The target is a bacterial GIY-YIG domain-containing protein.

Target sequence: MASLKDIDNLVLRFSLEYRRAELPPIRRSEIYSLFSDKSIVPNAKLYWPETWPNSGERGVYAIFSRGKVLYIGKASLQDLGYRVGSYFMYSPDRKSAIPKSGHTWSQQPTSIVTWAVPKELFFEASALEEFLIFNLNSQLPDNTVGKAT

Starting minibinder sequence: MSEFEKRLKFMFSLFGLIEKEDKRLRASKNYFEYSQIAFDHDERAEAMYDSGESKASLVAEAEAFIRELREKFPDDPDIQELADMVEEIVRQ

Folding the sequences together gives this model.
């Protein structure tokens, strides 16, 4: 499974190979922990139930378990906060965000990171998502239905 | 308008509405069930849009969403109001 560093390296490569240099840079968020307890996710700077990272922006999100990426998705026609938030609900003890019952995950999600693109360039979200999924391939266990071929 | 522009305007209108109304619907007692249905609809519609499905196909998916909201939440006026607004977008 891929790491945050693997994704950051690919985002940098996407930027250098395909983006015009004068465009605003893609903005990576801090690590957002799905747990209120600040000791659970190393290196997190944001914690449930704080506002989702880059919530008013468009872009790409990655959902992690224990520092390894499970899933990459995009928010091109809707805001990142809406798209990311739609995956989760309160845990019974209300101390964490857990997947909604209709969502199957290979491991429990623990953290989120987002990469924002300029809102007027919302199409970049789709392009970046496709680039990341193509290059990470089978390292994305929960993107897997039909995408690894 | 081109087919590209028709498809894009429809999706912006539909997804913009759903996103905006989600804030209002969080107060509904039915929100958790509604939000799962909306998530599934958003996922299907976005996948159809990304794969190049026609506006007519995207409209049909929105119509299925309306039907599900009416069937599952007949006594929730806030969710029925969303269904009415989506129906208006579908008709233009």
């Amino acid at each position: 499974m891929a790491s945050l560093k693997d994704i950051d390296n690919l985002v940098l490569r996407f930027s250098l190979e395909y983006r015009r240099a004068e465009l605003p840079p893609i903005r990576r968020s801090e690590i957002y922990s799905l747990f209120s307890d600040k000791s659970i996710v190393p290196n997190a700077k944001l914690y449930w139930p704080e506002t989702w990272p880059n919530s008013g922006e468009r872009g790409v999100y990655a959902i992690f378990s224990r520092g390894k990426v499970l899933y990459i998705g995009k928010a091109s026609l809707q805001d990142l906060g809406y798209r990311v938030g739609s995956y989760f609900m309160y845990s019974p003890d209300r101390k964490s965000a857990i997947p909604k019952s209709g969502h199957t995950w290979s491991q429990q999600p623990t953290s989120i990171v987002t990469w924002a693109v300029p809102k007027e360039l919302f199409f970049e979200a789709s392009a970046l998502e496709e680039f990341l999924i193509f290059n990470l391939n089978s390292q994305l266990p929960d993107n897997t239905v039909g995408k690894a071929t | 308008m081109s087919e590209f522009e028709k498809r894009l305007k429809f999706m912006f209108s539909l997804f913009g509405l759903i996103e905006k109304e989600d804030k209002r619907l969080r107060a509904s007692k039915n929100y958790f069930e509604y939000s799962q249905i909306a998530f599934d609809h958003d996922e299907r519609a976005e996948a159809m849009y990304d794969s190049g499905e026609s506006k007519a196909s995207l409209v049909a998916e929105a119509e299925a969403f309306i039907r599900e909201l009416r069937e599952k939440f007949p006594d929730d006026p806030d969710i029925q109001e969303l269904a009415d607004m989506v129906e208006e977008i579908v008709r233009q």

Every structure here is a computed model, and every verdict on binding is a prediction rather than a measurement.

## Mutant 1

What does Asp42Leu + Glu43Tyr do in the binder's second helix?

Prediction: A large loss against the starting design, which remains the reference. Asp42 originally hydrogen-bonds to the target's Gln78 and Tyr82, and Glu43 forms a salt bridge with its Arg83. The mutant has no reliable docked structure, plausibly because both substitutions remove a carboxylate suited to these polar partners.

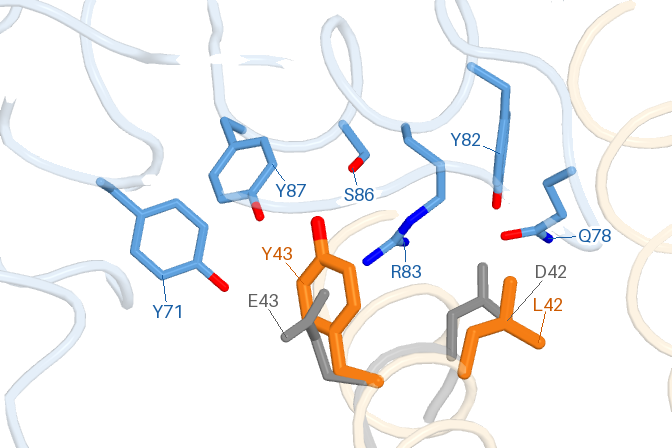
Asp42Leu + Glu43Tyr overlaid on the reference pose near target Gln78, Tyr82 and Arg83, with old side chains gray, new ones orange and target residues blue. These views use one predicted model apiece and draw its polar contacts as dashes; some don't hold up in repeat predictions, and the text doesn't count them.

## Mutant 2

How does Phe15Val + Phe39Tyr fare, with a substitution in each of the first two helices?

Prediction: It ranks far worse. In the reference, Phe15 rests against the target's Leu77 and Gln78, and Phe39 against its Ser86, Tyr87 and His103. Valine offers less surface and tyrosine adds a hydroxyl to accommodate. Either could explain why the model cannot confidently place this binder.

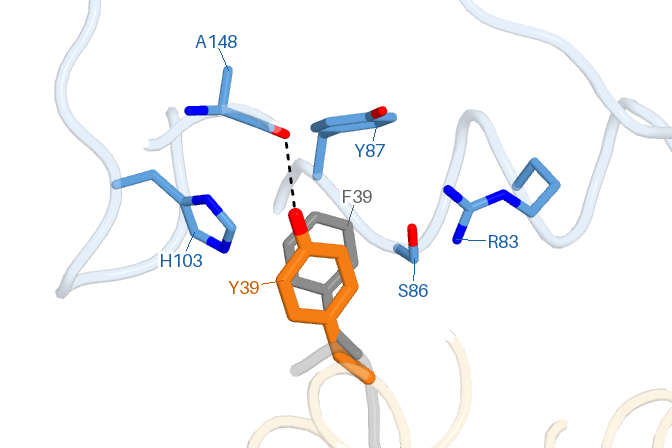
Phe39Tyr beside target Ser86, Tyr87 and His103.

## Mutant 3

What about Met11Val + Phe15Arg, a turn apart on helix 1?

Prediction: The pair strongly impairs binding. Both original residues contact the target's Leu77, and the mutant yields no trustworthy complex. A shorter side chain and a charged one probably cover that leucine poorly.

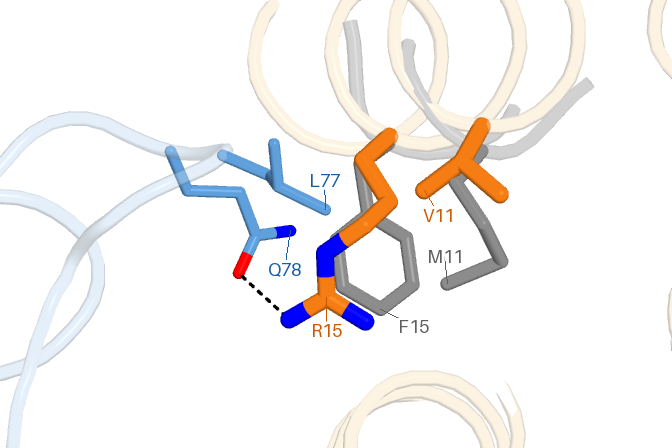
Met11Val + Phe15Arg near target Leu77 and Gln78.

## Mutant 4

Does Asp42Met + Glu43Tyr behave differently from mutant 1?

Prediction: No, it is also highly deleterious, and its docking is uncertain. Methionine is more flexible than leucine, but neither replaces aspartate's hydrogen bonds to target Gln78 and Tyr82. Both mutants carry Glu43Tyr, so losing the bridge to target Arg83 could also account for both results.

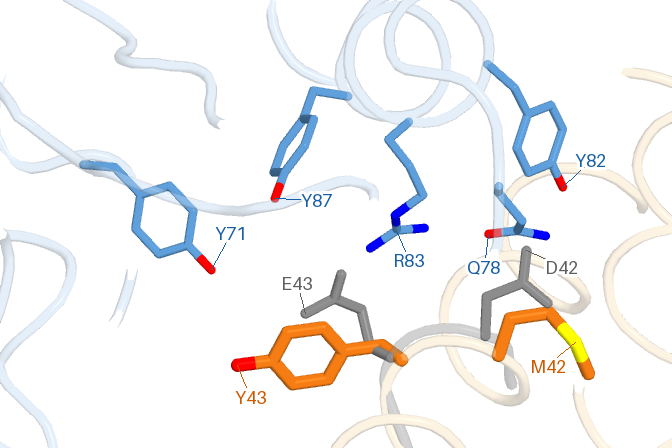
Asp42Met + Glu43Tyr overlaid on the reference pose near target Gln78, Tyr82 and Arg83.

## Mutant 5

What follows from Glu19Gln + Ser51Ala, in helices 1 and 2?

Prediction: A gain, making this the reference. Glu19 hydrogen-bonds to the backbone of target Asp79 but puts negative charge beside that acid. Neutral glutamine keeps the backbone bond and Tyr82 packing on the target, and adds a bond to Asp79's side chain. This likely outweighs the lost contacts of position 19 with target Gln78 and of binder Phe4 with target Phe123. Position 51 has no lasting contact, though its contribution is not isolated.

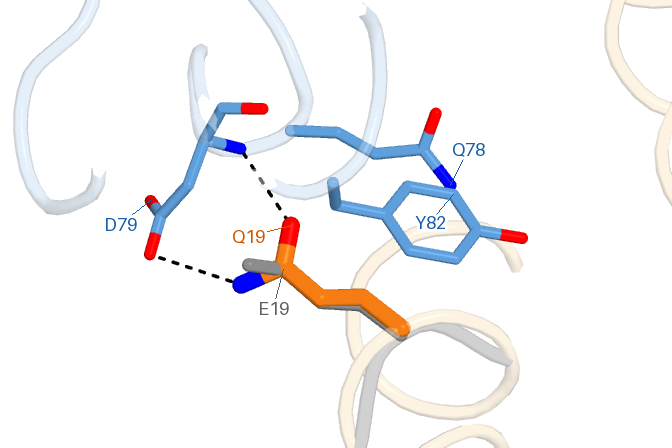
Glu19Gln beside target Gln78, Asp79 and Tyr82.

## Mutant 6

How does helix 1 respond to Phe12Arg + Lys20Glu?

Prediction: Binding improves, and both substitutions enter the reference. Phe12 touches the target's Leu77 and Phe122, whereas arginine touches only Phe122. Position 20 stays clear of the target. Arginine can lie favorably against an aromatic ring, but the contacts alone do not explain the gain.

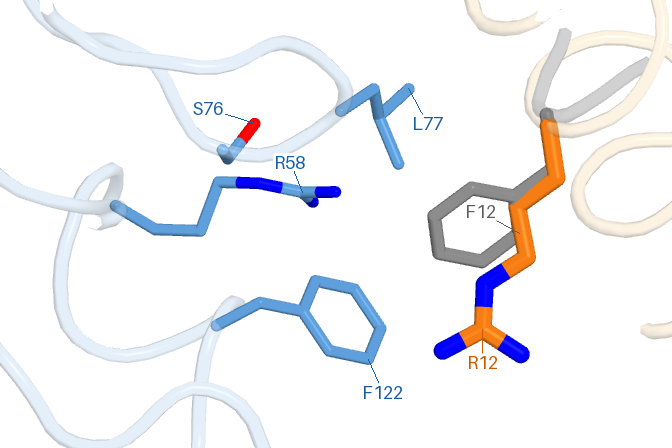
Phe12Arg near target Leu77 and Phe122.

## Mutant 7

What is the effect of Gln36Ser + Asp42Tyr + Glu46Trp along helix 2?

Prediction: A much poorer binder, without a dependable pose. In the reference, Gln36 hydrogen-bonds to target Ser101, Asp42 bonds to target Gln78 and Tyr82, and Glu46 touches target Lys74 while pairing with Arg83. Serine may be too short, and the new rings may crowd this polar surface.

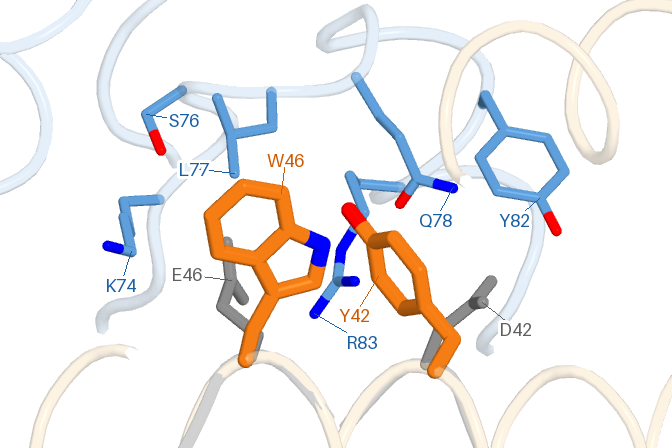
Asp42Tyr and Glu46Trp overlaid on the reference pose near target Lys74, Gln78, Tyr82 and Arg83.

## Mutant 8

Where does Arg12Leu + Arg44Glu rank?

Prediction: It ranks worse than the reference. Position 12 trades the target's Phe122 for its Leu77, and binder Leu8 picks up target Phe123. Position 44, on helix 2, makes no steady contact. Arginine may suit position 12 better, but the pair also makes the binder more negative, which could matter in itself.

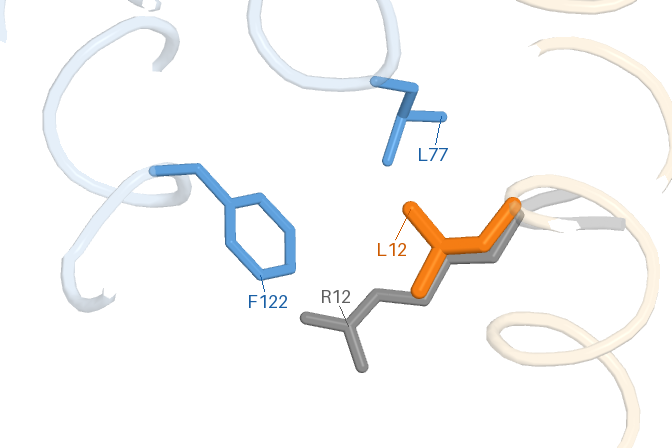
Arg12Leu near target Leu77 and Phe122.

## Mutant 9

What happens with Asp42Val + Glu46Asn on helix 2?

Prediction: Binding is severely impaired, and no convincing complex emerges. Valine cannot reproduce Asp42's hydrogen bonds to target Gln78 and Tyr82, and its branched shape is less suited to a helix. Asparagine lacks the charge that Glu46 offers target Arg83.

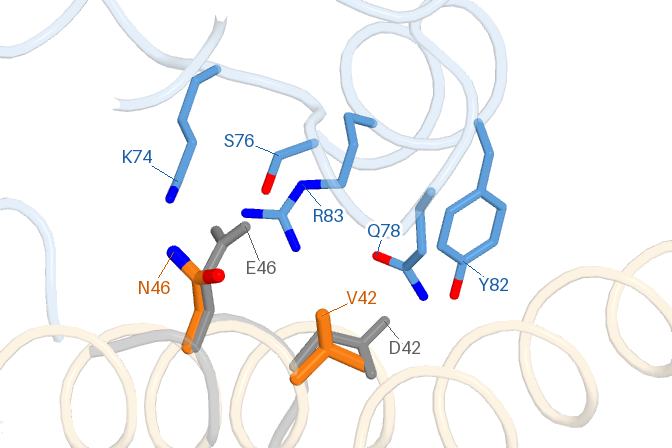
Asp42Val + Glu46Asn overlaid on the reference pose near target Lys74, Gln78, Tyr82 and Arg83.

## Mutant 10

How does Gln19Met + Asp40His compare with the reference?

Prediction: It ranks far worse. Met19 lies against the target's Gln78, Asp79 and Tyr82 but loses glutamine's hydrogen bonds to Asp79, suggesting that packing alone is insufficient here. Position 40, on helix 2, has no stable contact either way. Binder Ser35 also loses its hydrogen bond to target Lys100.

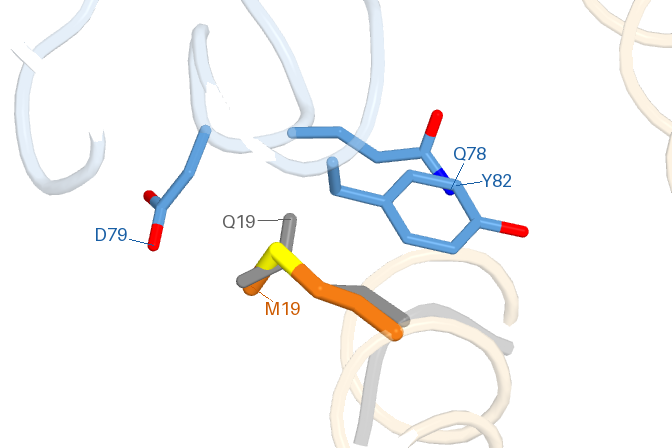
Gln19Met beside target Gln78, Asp79 and Tyr82.

## Mutant 11

What comes of Phe32Asp + Glu46Asn + Arg91Asn, spanning helices 2 and 4?

Prediction: The combination is beneficial and becomes the reference. Position 32 gives up its contact with target Met89. Asn46 only grazes target Gln78 and Arg83, where glutamate touched Lys74 and formed a salt bridge with Arg83. Position 91 stays off the interface. These changes do not explain the gain, but they show that Glu46 is dispensable here, casting suspicion on Asp42Val in mutant 9.

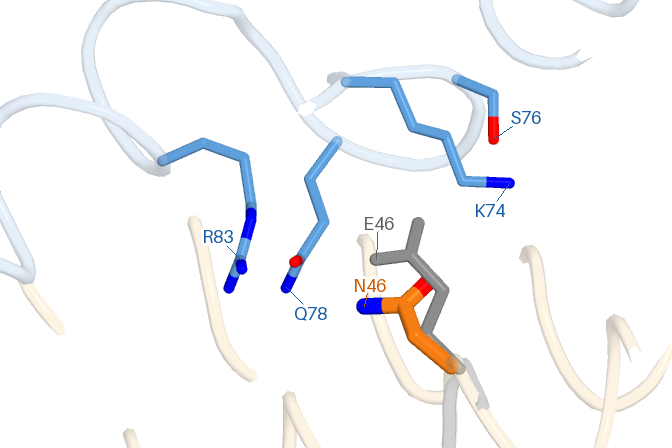
Glu46Asn near target Lys74, Gln78 and Arg83.

## Mutant 12

What does Met11Phe + Ser35Val do across helices 1 and 2?

Prediction: It causes a large loss. The binder docks differently, with Phe11 on target Phe123, whereas Met11 sat on target Leu77. Val35 loses serine's faint contact with target Lys100. The rigid ring may fit poorly where flexible methionine lay, though valine could also contribute.

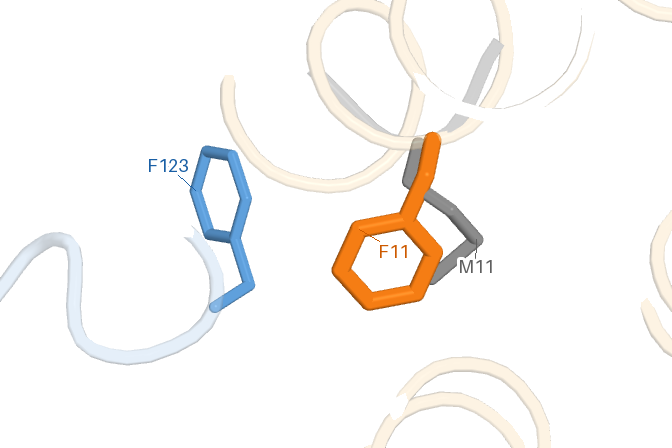
Met11Phe near target Phe123, with the reference binder overlaid on the new pose.

## Mutant 13

How does Ile18Tyr + Asp22Ile fare on helix 1?

Prediction: It is strongly deleterious. In the reference, Ile18 brushes the target's Tyr82 and Asp22 packs against it. The mutant's placement is unresolved, perhaps because larger side chains crowd that tyrosine.

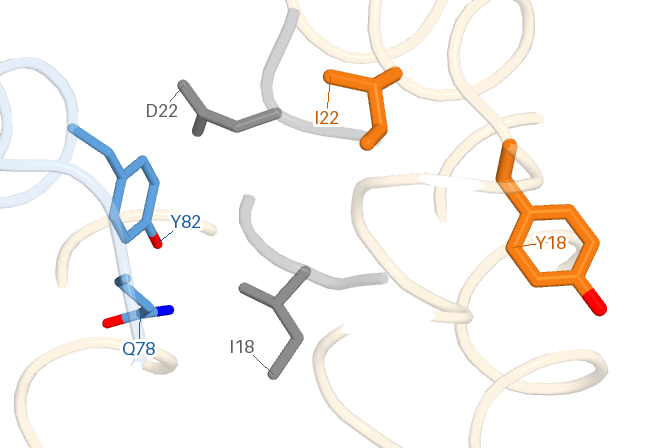
Ile18Tyr + Asp22Ile overlaid on the reference pose near target Gln78 and Tyr82.

## Mutant 14

What is the outcome of Asp42Arg + Glu43Met + Tyr49Phe on helix 2?

Prediction: Binding is greatly impaired, with no credible docking. On the target, Asp42 bonds to Tyr82, Glu43 pairs with Arg83, and Tyr49 covers Leu77. Phenylalanine keeps the ring, so the likelier problem is removing both acids while adding positive charge near Arg83.

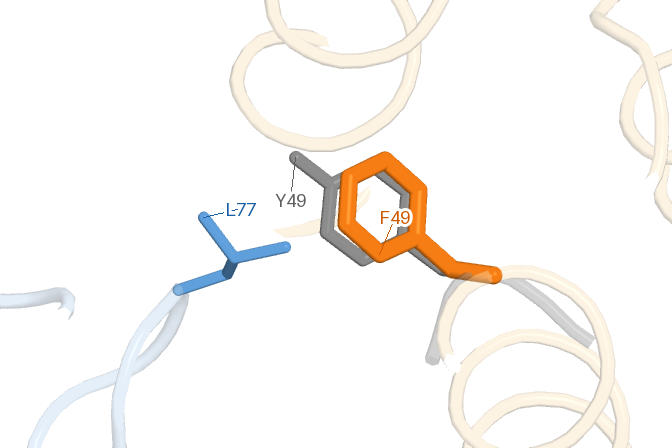
Tyr49Phe overlaid on the reference pose beside target Leu77.

## Mutant 15

Where does Phe15Trp + Gln36Leu land?

Prediction: Far below the reference. Trp15 keeps phenylalanine's contact with target Gln78 but loses Leu77. Leu36 leans on target Lys100, replacing glutamine's hydrogen bond to His103. Binder Asp42 also swaps its bond to target Tyr82 for a salt bridge with Arg83, which apparently does not compensate.

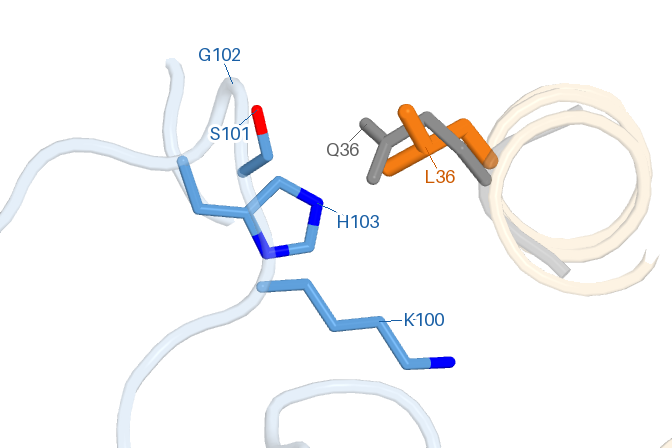
Gln36Leu beside target Lys100, Ser101 and His103.

## Mutant 16

What does helix 2 make of Ser35Thr + Glu43Asp + Asp50Gly?

Prediction: A large loss, leaving the bound arrangement uncertain. Ser35 only skims target Lys100, but Glu43 and Asp50 form salt bridges with target Arg83 and Lys74, respectively. Aspartate may fall short of Arg83, while glycine removes a charge and can weaken the helix.

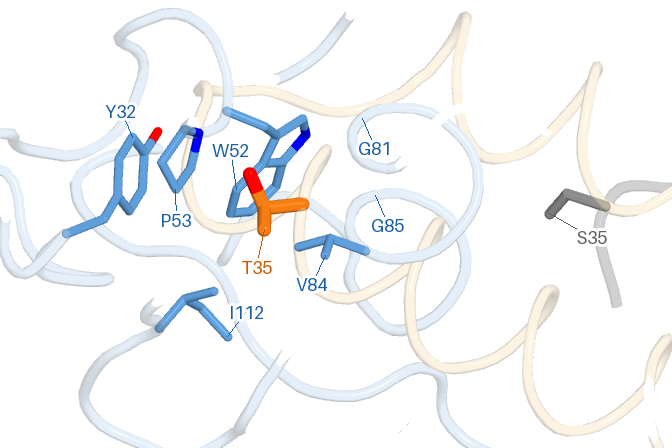
Ser35Thr overlaid on the reference pose, with target Tyr32, Trp52, Pro53 and Val84 among the residues drawn.

## Mutant 17

How does Arg12Ile + Phe15Leu perform on helix 1?

Prediction: It is a far poorer binder, which the model cannot dock with confidence. Arg12 makes only light contact with target Phe122 in this reference, while Phe15 packs against target Leu77 and Gln78. Leucine stays hydrophobic but may not reproduce the ring's flat fit, and isoleucine may add to the cost.

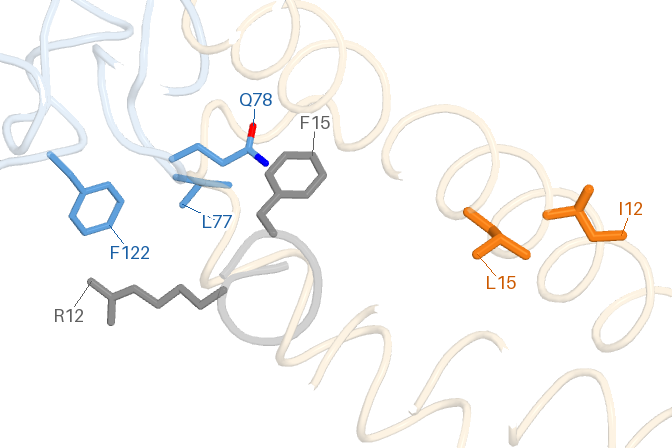
Arg12Ile + Phe15Leu overlaid on the reference pose near target Leu77, Gln78 and Phe122.

## Mutant 18

What results from Phe15Glu + Gln36Tyr?

Prediction: The mutant ranks much worse. Glu15 still touches target Leu77 and now hydrogen-bonds to Gln78. Tyr36 exchanges glutamine's bond to target His103 for packing on Lys100 and bonds to Ser101's backbone and side chain. The new bonds may not repay losing His103 or placing a charge against leucine.

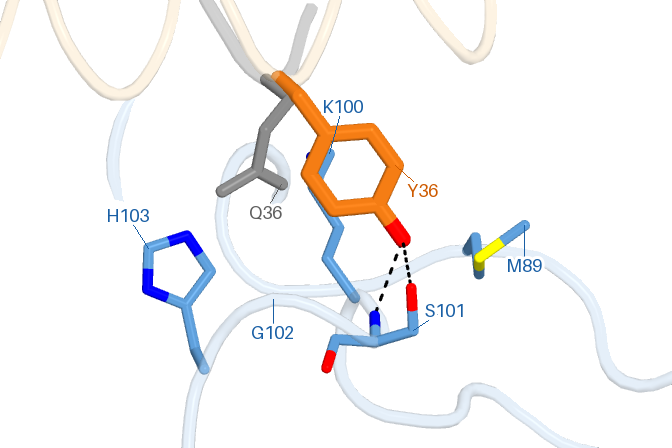
Gln36Tyr beside target Lys100, Ser101 and His103.

## What the predictions favor

The best design is mutant 11, a large predicted gain over the start with a confidently modelled interface. It carries Phe12Arg + Glu19Gln + Lys20Glu + Phe32Asp + Glu46Asn + Ser51Ala + Arg91Asn.

Final sequence: MSEFEKRLKFMRSLFGLIQEEDKRLRASKNYDEYSQIAFDHDERANAMYDAGESKASLVAEAEAFIRELREKFPDDPDIQELADMVEEIVNQ

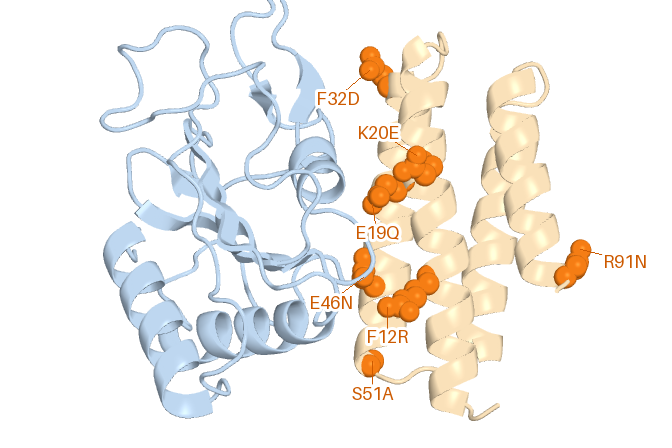
The final complex, with the target pale blue, the binder pale orange and side chains that differ from the start as orange spheres.

Every mutant combines substitutions, so individual preferences are inferences. The predictions favor hydrophobic cover for the target's Leu77 from binder Met11, Phe15 and Tyr49, with Leu8 on target Phe122 and Phe39 against target Ser86, Tyr87 and His103. Every mutant replacing Phe15 ranks far worse, whether the newcomer is smaller, larger or charged.

Around that packing, the target appears to want well-matched polar partners. The favored binder offers neutral Gln19 to Asp79, Gln36 to His103, Asp22 and Asp42 to Tyr82, Glu43 to Arg83, and Asp50 to Lys74. Binder positions 12, 32 and 46 accept arginine, aspartate and asparagine, respectively.

The predictions argue against an acid or a purely nonpolar side chain facing target Asp79, against reshaping the binder's cover over Leu77, and against replacing binder Asp42 or Glu43, particularly with hydrophobic or positive residues.